How does a binder grip a surface made mostly of loops, where charged side chains, exposed backbone and hydrophobic groups lie side by side? Each polar group it buries needs a partner to replace water. Here a nanobody faces that problem on an OmpA/MotB domain protein from Bacteroidales. All structures and binding outcomes below are computed, not measured.

Target: MANNKIKVTGRAQNSTALGIVHAYIQMFPKTTLADLRRAFPNDIAPDKGVDELFLPVAEAEARNAKSDMSLYFVKGERPLNLADGTKIALSQIWTAKSLANLVAVAEKIGIEAETNKDSGKNFNASGFFIEYLNGWKPDAPKKGCLGMLALLTMVGGGAAWWLIG

Starting nanobody: QVQLQESGGGSVQAGGSLRLSCVASGSTISTYDMDWYRQAPGKQRELVAGISSSGRTNYGDFVKGRFTISRDNAKNTVYLQMDSLKPEDTAVYYCAAARSYLNNIEDDYWGHGTQVTVSS

This is the structural model for those sequences.
């Protein structure tokens, strides 16, 4: 209960949602698109012309091209690179209600989140900031910058992931 | 469509000052939130300062009052006054424009960056 692992601060509702998914991937670095869809089902955000929270980037780009607004995070560093090489996009259509639904799901797995543009946090270009709580940290995959943590594992014993290299 | 071009970067001794400019074209910035980001080698790009379309400012905590963001909508330009520069401020500085819509960031545009180098 007091053992939350990650706090996400976003500068906007949609960037907070993106930060939550990044935090999830740090906790579960082998996650697939199917795993994400299971962890964050579409009924979190059940409306508004966005019937899938996650799409492969090419499909998401096609959806954005047919819309008056950008429905999916396809620009810059916002697409999600999964361990199996799949590149996917999260919906960027979020309301206070749908973000609260996402936050409720995230809290069950140890992710806190808030939207606070004035927090003073060093938001990244995708608009969020991640902090590690209560001594938790992602497993150390290899040397690199924090944004290159593509492969992490959550192990209770803390041993097996060094075998990946 | 907004195109952004930064200028005013360069080399300076620690304790010095620089003023960065970001000139926009293709559209007025009056309805955009404008940001300065920076990226040091091997690090993620991070927010330095933001100024909303209404003029409200926000800063990353590392700024500690040393930098000031401002905008001049008539000149379609955003500025970053950087005082008391430190070697750790060495980075490429990027201007960005975004619109907020129902508390979401919608569309953003980036400049090409300007190098700031602060020598000890």
């Amino acid at each position: 209960m007091a053992n939350n692992k990650i706090k996400v601060t976003g500068r906007a509702q949609n960037s907070t949602a993106l930060g939550i998914v990044h935090a999830y991937i740090q906790m579960f670095p082998k996650t697939t698109l199917a795993d994400l869809r299971r962890a964050f089902p579409n009924d979190i955000a059940p409306d508004k012309g966005v019937d899938e929270l996650f799409l492969p980037v090419a499909e998401a780009e096609a959806r954005n091209a047919k819309s008056d607004m950008s429905l999916y995070f396809v620009k810059g560093e916002r697409p999600l690179n999964l361990a199996d090489g799949t590149k996917i996009a999260l919906s960027q259509i979020w309301t206070a209600k749908s973000l609260a639904n996402l936050v409720a799901v995230a809290e069950k797995i140890g992710i806190e989140a808030e939207t606070n543009k004035d927090s003073g946090k060093n938001f990244n270009a995708s608009g969020f900031f991640i902090e590690y709580l209560n001594g938790w940290k992602p497993d150390a995959p290899k040397k690199g910058c924090l944004g290159m943590l593509a492969l992490l594992t959550m192990v209770g014993g803390g041993a097996a992931w060094w075998l990946i290299g | 469509q907004v195109q952004l071009q930064e200028s005013g970067g360069g080399s300076v001794q620690a304790g010095g000052s620089l003023r960065l400019s970001c000139v926009a074209s293709g559209s007025t910035i009056s309805t955009y939130d404008m940001d300065w980001y920076r990226q040091a080698p091997g690090k993620q790009r991070e927010l330095v300062a933001g100024i909303s379309s209404s003029g409200r400012t926000n800063y990353g905590d590392f700024v500690k009052g040393r930098f000031t963001i401002s905008r001049d909508n008539a000149k379609n330009t955003v500025y970053l006054q950087m005082d008391s520069l430190k070697p750790e401020d060495t980075a490429v500085y990027y201007c960005a424009a975004a619109r907020s819509y129902l508390n979401n960031i919608e569309d953003d545009y980036w400049g090409h960056g300007t190098q700031v180098t602060v020598s000890s």

Numbering is sequential along each chain, not by an antibody scheme. Every substitution is in the binder, and each step is compared with the baseline, the best design so far.

## Step 1: D35S+N104D

Q: D35 in CDR1 forms a salt bridge with target R11, and N104 in CDR3 hydrogen-bonds to the backbone of target N14 and W94. Does D35S+N104D leave affinity intact?

A: No, predicted affinity drops sharply, and no reliable binding pose emerges. Serine lacks the charge and aspartate lacks the amide's hydrogen-bond donor, so either could be responsible. The baseline stays.

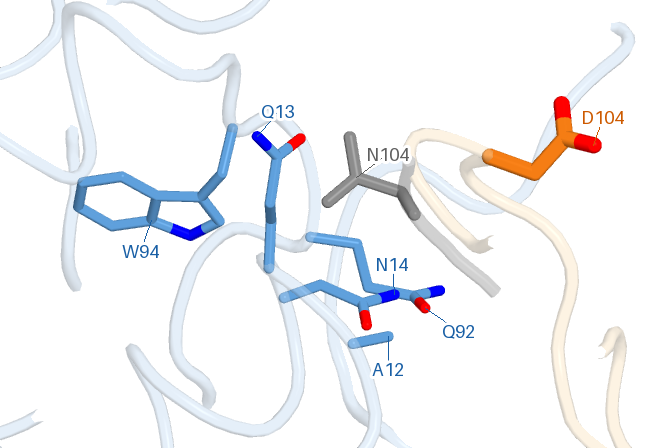
N104D beside target N14, Q92 and W94, with the old side chain gray, the new one orange and target residues blue. These views use one predicted model apiece and draw its polar contacts as dashes; the text goes by what most predictions agree on, which may be fewer bonds.

## Step 2: N103V+I105L

Q: In CDR3, N103 pairs backbone to backbone with target Q13, while I105 rests on target A12 and makes a backbone hydrogen bond with target N14. How does N103V+I105L change binding?

A: It severely erodes predicted binding and is discarded. The binder's placement becomes uncertain, perhaps because these backbone bonds depend on side-chain shape.

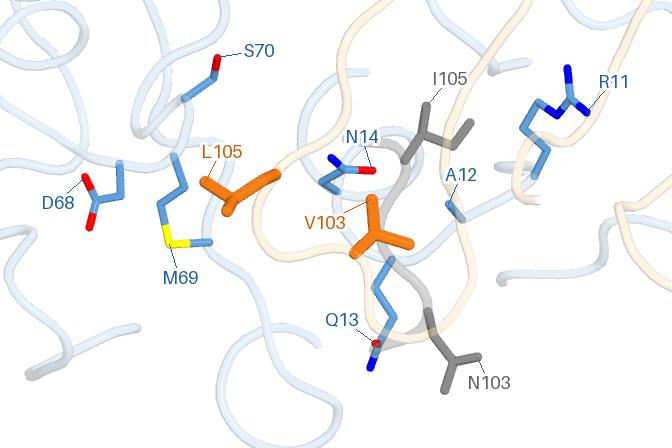
N103V+I105L laid onto the baseline pose, near target A12, Q13 and N14.

## Step 3: N58R+N104F

Q: N58 in CDR2 lies against target K117, and N104 bonds to the target backbone. What is the expected outcome of N58R+N104F?

A: Binding is likely much impaired, so the baseline holds. No convincing complex forms. Arginine may repel the lysine, and phenylalanine cannot replace the amide's hydrogen bonds.

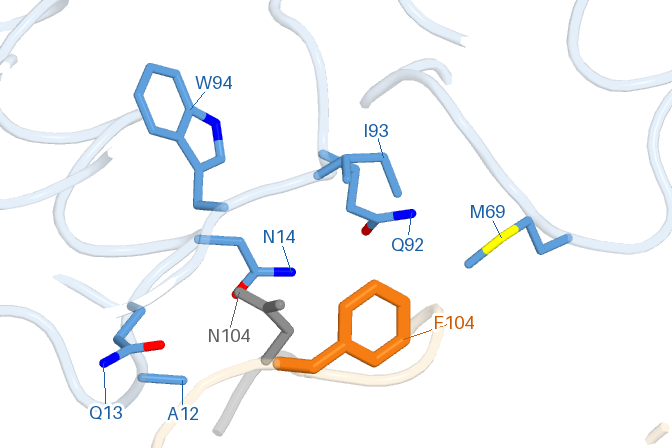
N104F among target N14, M69, Q92 and W94.

## Step 4: D35S+R56M

Q: D35 pairs with target R11, and R56 in CDR2 with target D118. Does D35S+R56M outperform the baseline?

A: No, it is predicted to underperform badly and is dropped. It finds no dependable pose, plausibly because two salt bridges lose their binder charges at once.

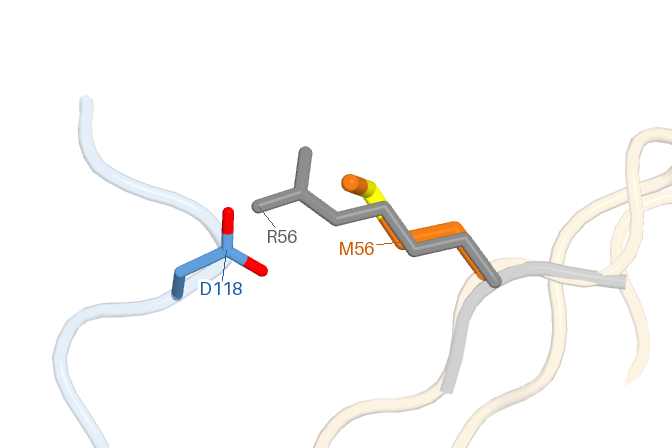
R56M laid onto the baseline pose, near target D118.

## Step 5: I105S+D108Y

Q: I105 sits against target A12, while D108 in CDR3 grazes target K75. Imagine a variant differing only by I105S+D108Y. How would its affinity compare?

A: Predicted affinity is far lower, with no clear docking position, so the starting design remains the baseline. Serine may give up useful hydrophobic packing, though tyrosine could also contribute.

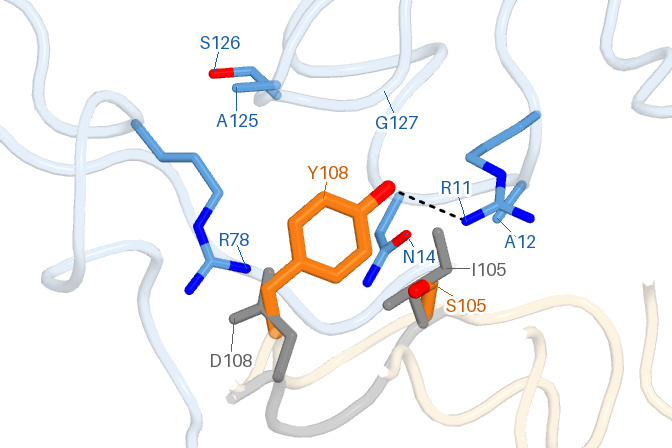
I105S+D108Y with target A12, N14, R78 and A125.

## Step 6: D33E+A98L

Q: D33 in CDR1 forms a salt bridge with target K117, and A98 in CDR3 has no consistent target contact. Does D33E+A98L leave affinity intact?

A: Predicted affinity actually increases, and this becomes the baseline. E33 bridges both target R11 and K117, while L98 brushes target R11. Backbone hydrogen bonds also appear from binder D61, E106 and D108 to target N122, Q92 and K75, respectively. Glutamate's extra reach probably lets one acid serve two bases, but leucine may share the credit.

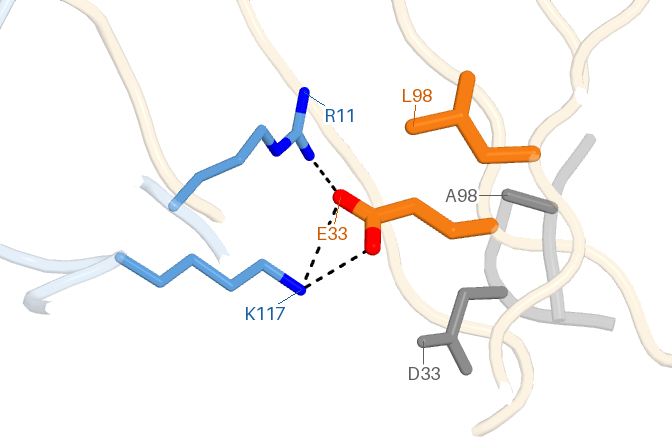
D33E+A98L with target R11 and K117.

## Step 7: D35R+Y59A

Q: D35 pairs with target R11, and Y59 in CDR2 only skims target G120. How does D35R+Y59A change binding?

A: It greatly weakens predicted binding and is not kept. The pose is unresolved. Placing a positive charge beside target R11 is the likelier cause, although Y59A is not tested alone.

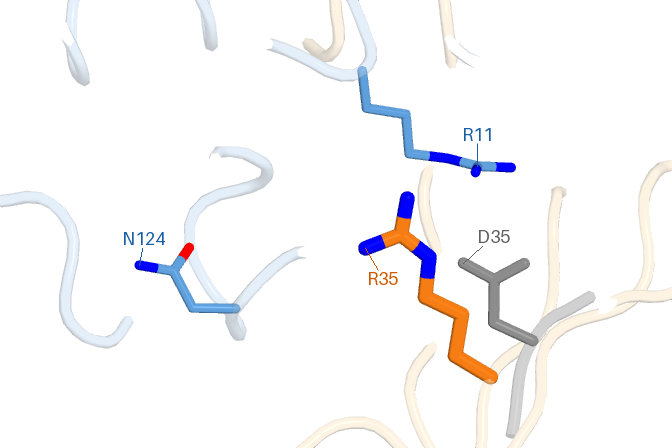
D35R near target R11 and N124.

## Step 8: D35Y+N104L

Q: D35 holds target R11, and N104 holds the backbone of target N14 and W94. What is expected of D35Y+N104L?

A: Binding is likely far poorer, and the baseline stands. No trustworthy pose appears, possibly because tyrosine cannot supply the charge, nor leucine the hydrogen bonds.

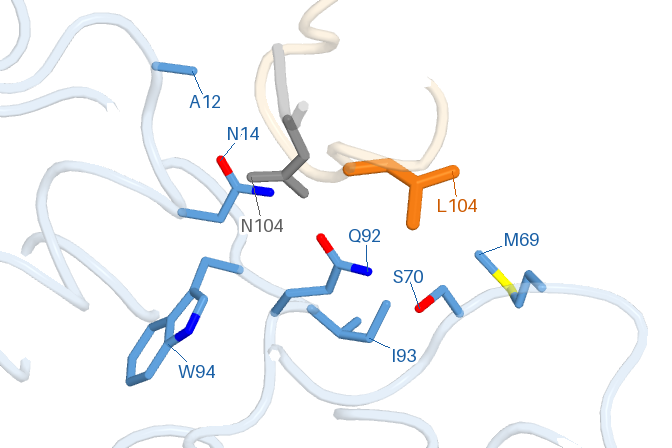
N104L among target N14, M69, Q92 and W94.

## Step 9: L102I+Y109T

Q: In CDR3, L102 lightly contacts target Q13, and Y109 has no lasting target contact. Does L102I+Y109T outperform the baseline?

A: No, it is predicted to do far worse and is set aside. The binder cannot be placed reliably, which the contacts do not explain.

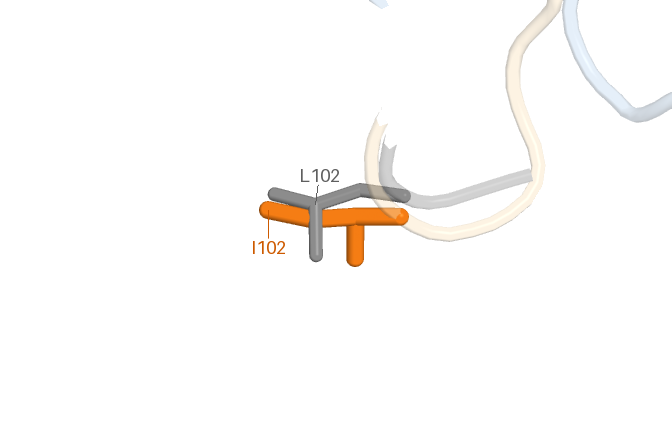
L102I, with no target residue close enough to draw.

## Step 10: R56K+S100T

Q: R56 forms a salt bridge with target D118 but sits near the like charge of target K117. S100 in CDR3 makes no regular target contact. How would affinity compare with R56K+S100T?

A: Predicted affinity is higher, and both substitutions join the baseline. K56 keeps the salt bridge without the close approach to target K117, and T100 stays off the target. Reduced repulsion may help, as might an effect of threonine on loop shape.

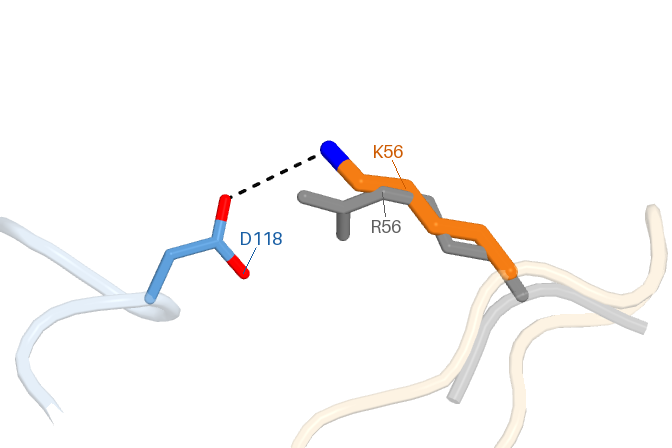
R56K with target D118.

## Step 11: N58Q+L98Y

Q: N58 leans on target K117, and L98 just reaches target R11. Does N58Q+L98Y leave affinity intact?

A: No, predicted affinity falls steeply, and the baseline is unchanged. Q58 only grazes target R11, K117 and F123. Y98 presses against target R11 and hydrogen-bonds to it, and binder D107 gains a bond to target S70. However, E33 loses its bridge to target R11, and binder D61 and E106 lose backbone bonds to target G120 and Q92. The new contacts seem to displace more valuable ones.

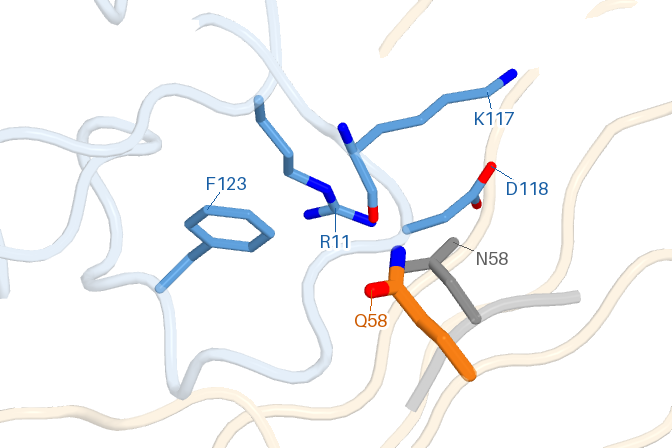
N58Q with target R11, K117, D118 and F123.

## Step 12: E106I+D108I

Q: In CDR3, E106 has a backbone hydrogen bond with target Q92. D108 has one with target K75, plus salt bridges to target K75 and R78. What is expected of E106I+D108I?

A: Binding is predicted to improve, making this the baseline. I106 keeps the backbone bond and nestles against target M69 and Q92, while I108 trades its polar contacts for a light touch on target R78 and A125. Binder L47 and Y101 gain packing on target R11 and M69, respectively, and binder R45 leaves target A125. Added hydrophobic contact may outweigh the lost salt bridges.

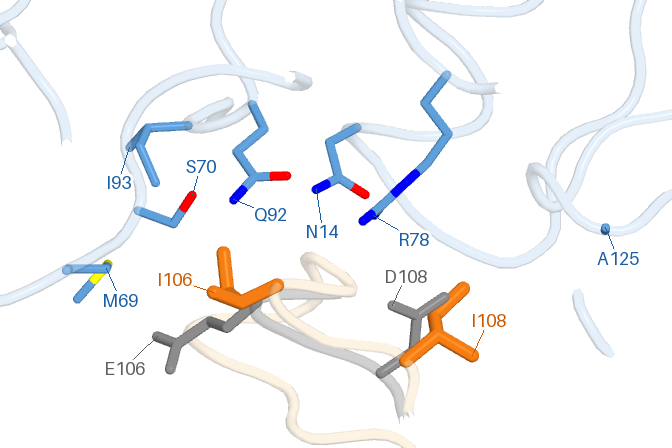
E106I+D108I with target M69, R78, Q92 and A125.

## Step 13: D35H+Y59Q

Q: D35 still pairs with target R11, and Y59 scarcely meets target G120. Does D35H+Y59Q outperform the baseline?

A: No, its computed binding is far weaker, and it is dropped. No settled pose emerges. Histidine, like the other replacements for D35, removes a negative charge that target R11 probably needs.

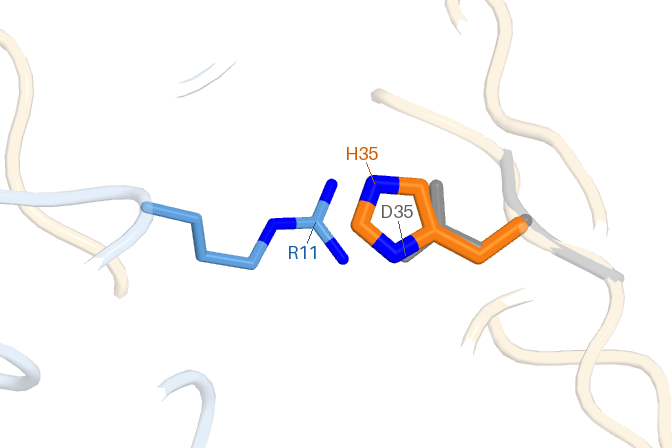
D35H laid onto the baseline pose, beside target R11.

## Step 14: L98W+N104Y

Q: L98 brushes target R11, while N104 fits against target N14 and W94 and bonds to their backbone. How does L98W+N104Y change binding?

A: It erodes predicted binding heavily, so the baseline stays. The arrangement of the complex is uncertain. Both rings may crowd the interface, and the amide is lost again.

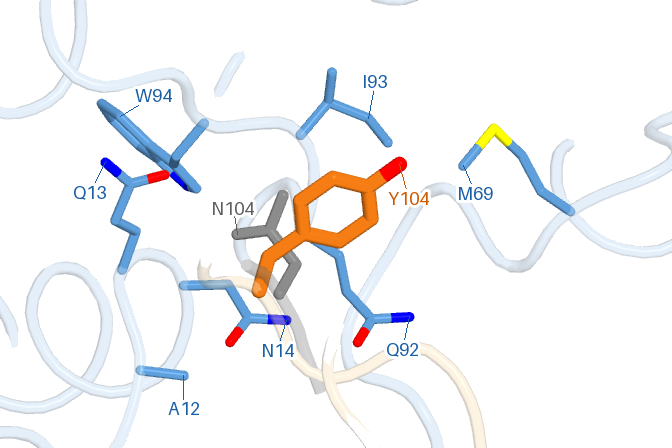
N104Y among target N14, M69, Q92 and W94.

## Step 15: L102F+I105K

Q: L102 and I105 make backbone hydrogen bonds with target Q13 and N14, respectively, and I105 lies against target R11 and A12. How would affinity compare with L102F+I105K?

A: Predicted affinity is much lower, and neither substitution is kept. There is no credible pose. Lysine may repel target R11 and sacrifice isoleucine's fit, while phenylalanine may disturb the loop.

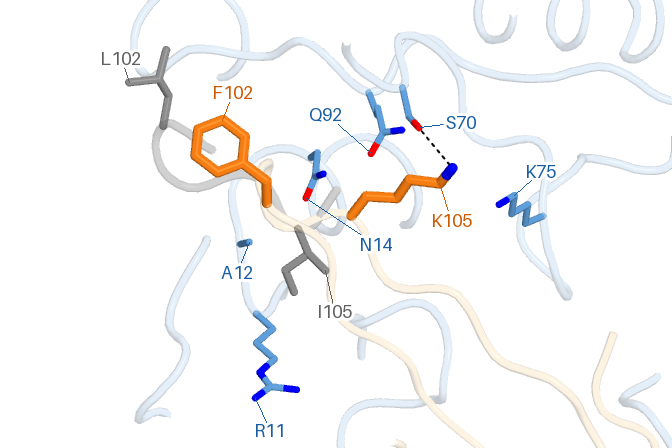
L102F+I105K with target R11, A12, N14 and Q92.

## The resulting design

The best design comes from step 12 and carries D33E+R56K+A98L+S100T+E106I+D108I. It is predicted to bind far better than the start.

Final nanobody: QVQLQESGGGSVQAGGSLRLSCVASGSTISTYEMDWYRQAPGKQRELVAGISSSGKTNYGDFVKGRFTISRDNAKNTVYLQMDSLKPEDTAVYYCAALRTYLNNIIDIYWGHGTQVTVSS

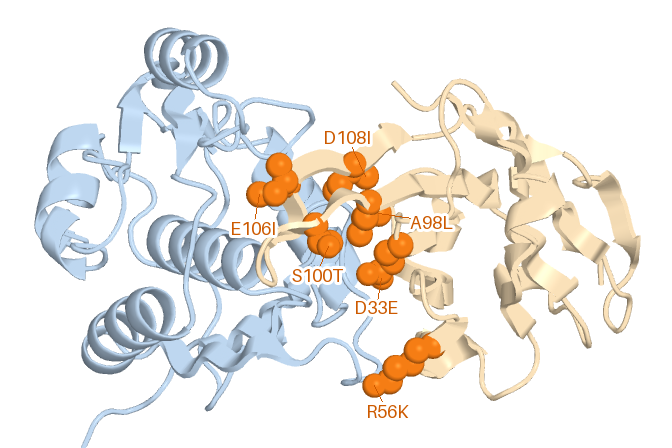
The final complex, with the target pale blue, the binder pale orange and substituted side chains as orange spheres.

## What this target wants

The predictions favor acids facing the target's basic residues: binder D35 on target R11, and E33 reaching both target R11 and K117. They also favor a CDR3 that hydrogen-bonds along target Q13, N14 and W94, with a small amide at binder position 104 and isoleucines at 105 and 106 covering target A12 and M69. The binder framework contributes too, with Y37, L47, D61, F62 and W110 meeting target R11, F123, G120, N122 and A125, respectively.

The predictions disfavor removing the acid at binder position 35, replacing N104 or I105, or putting a large aromatic ring at 98. Both variants altering N58, and both altering L102, also fare poorly. Because substitutions always come in pairs, each of these preferences remains an inference.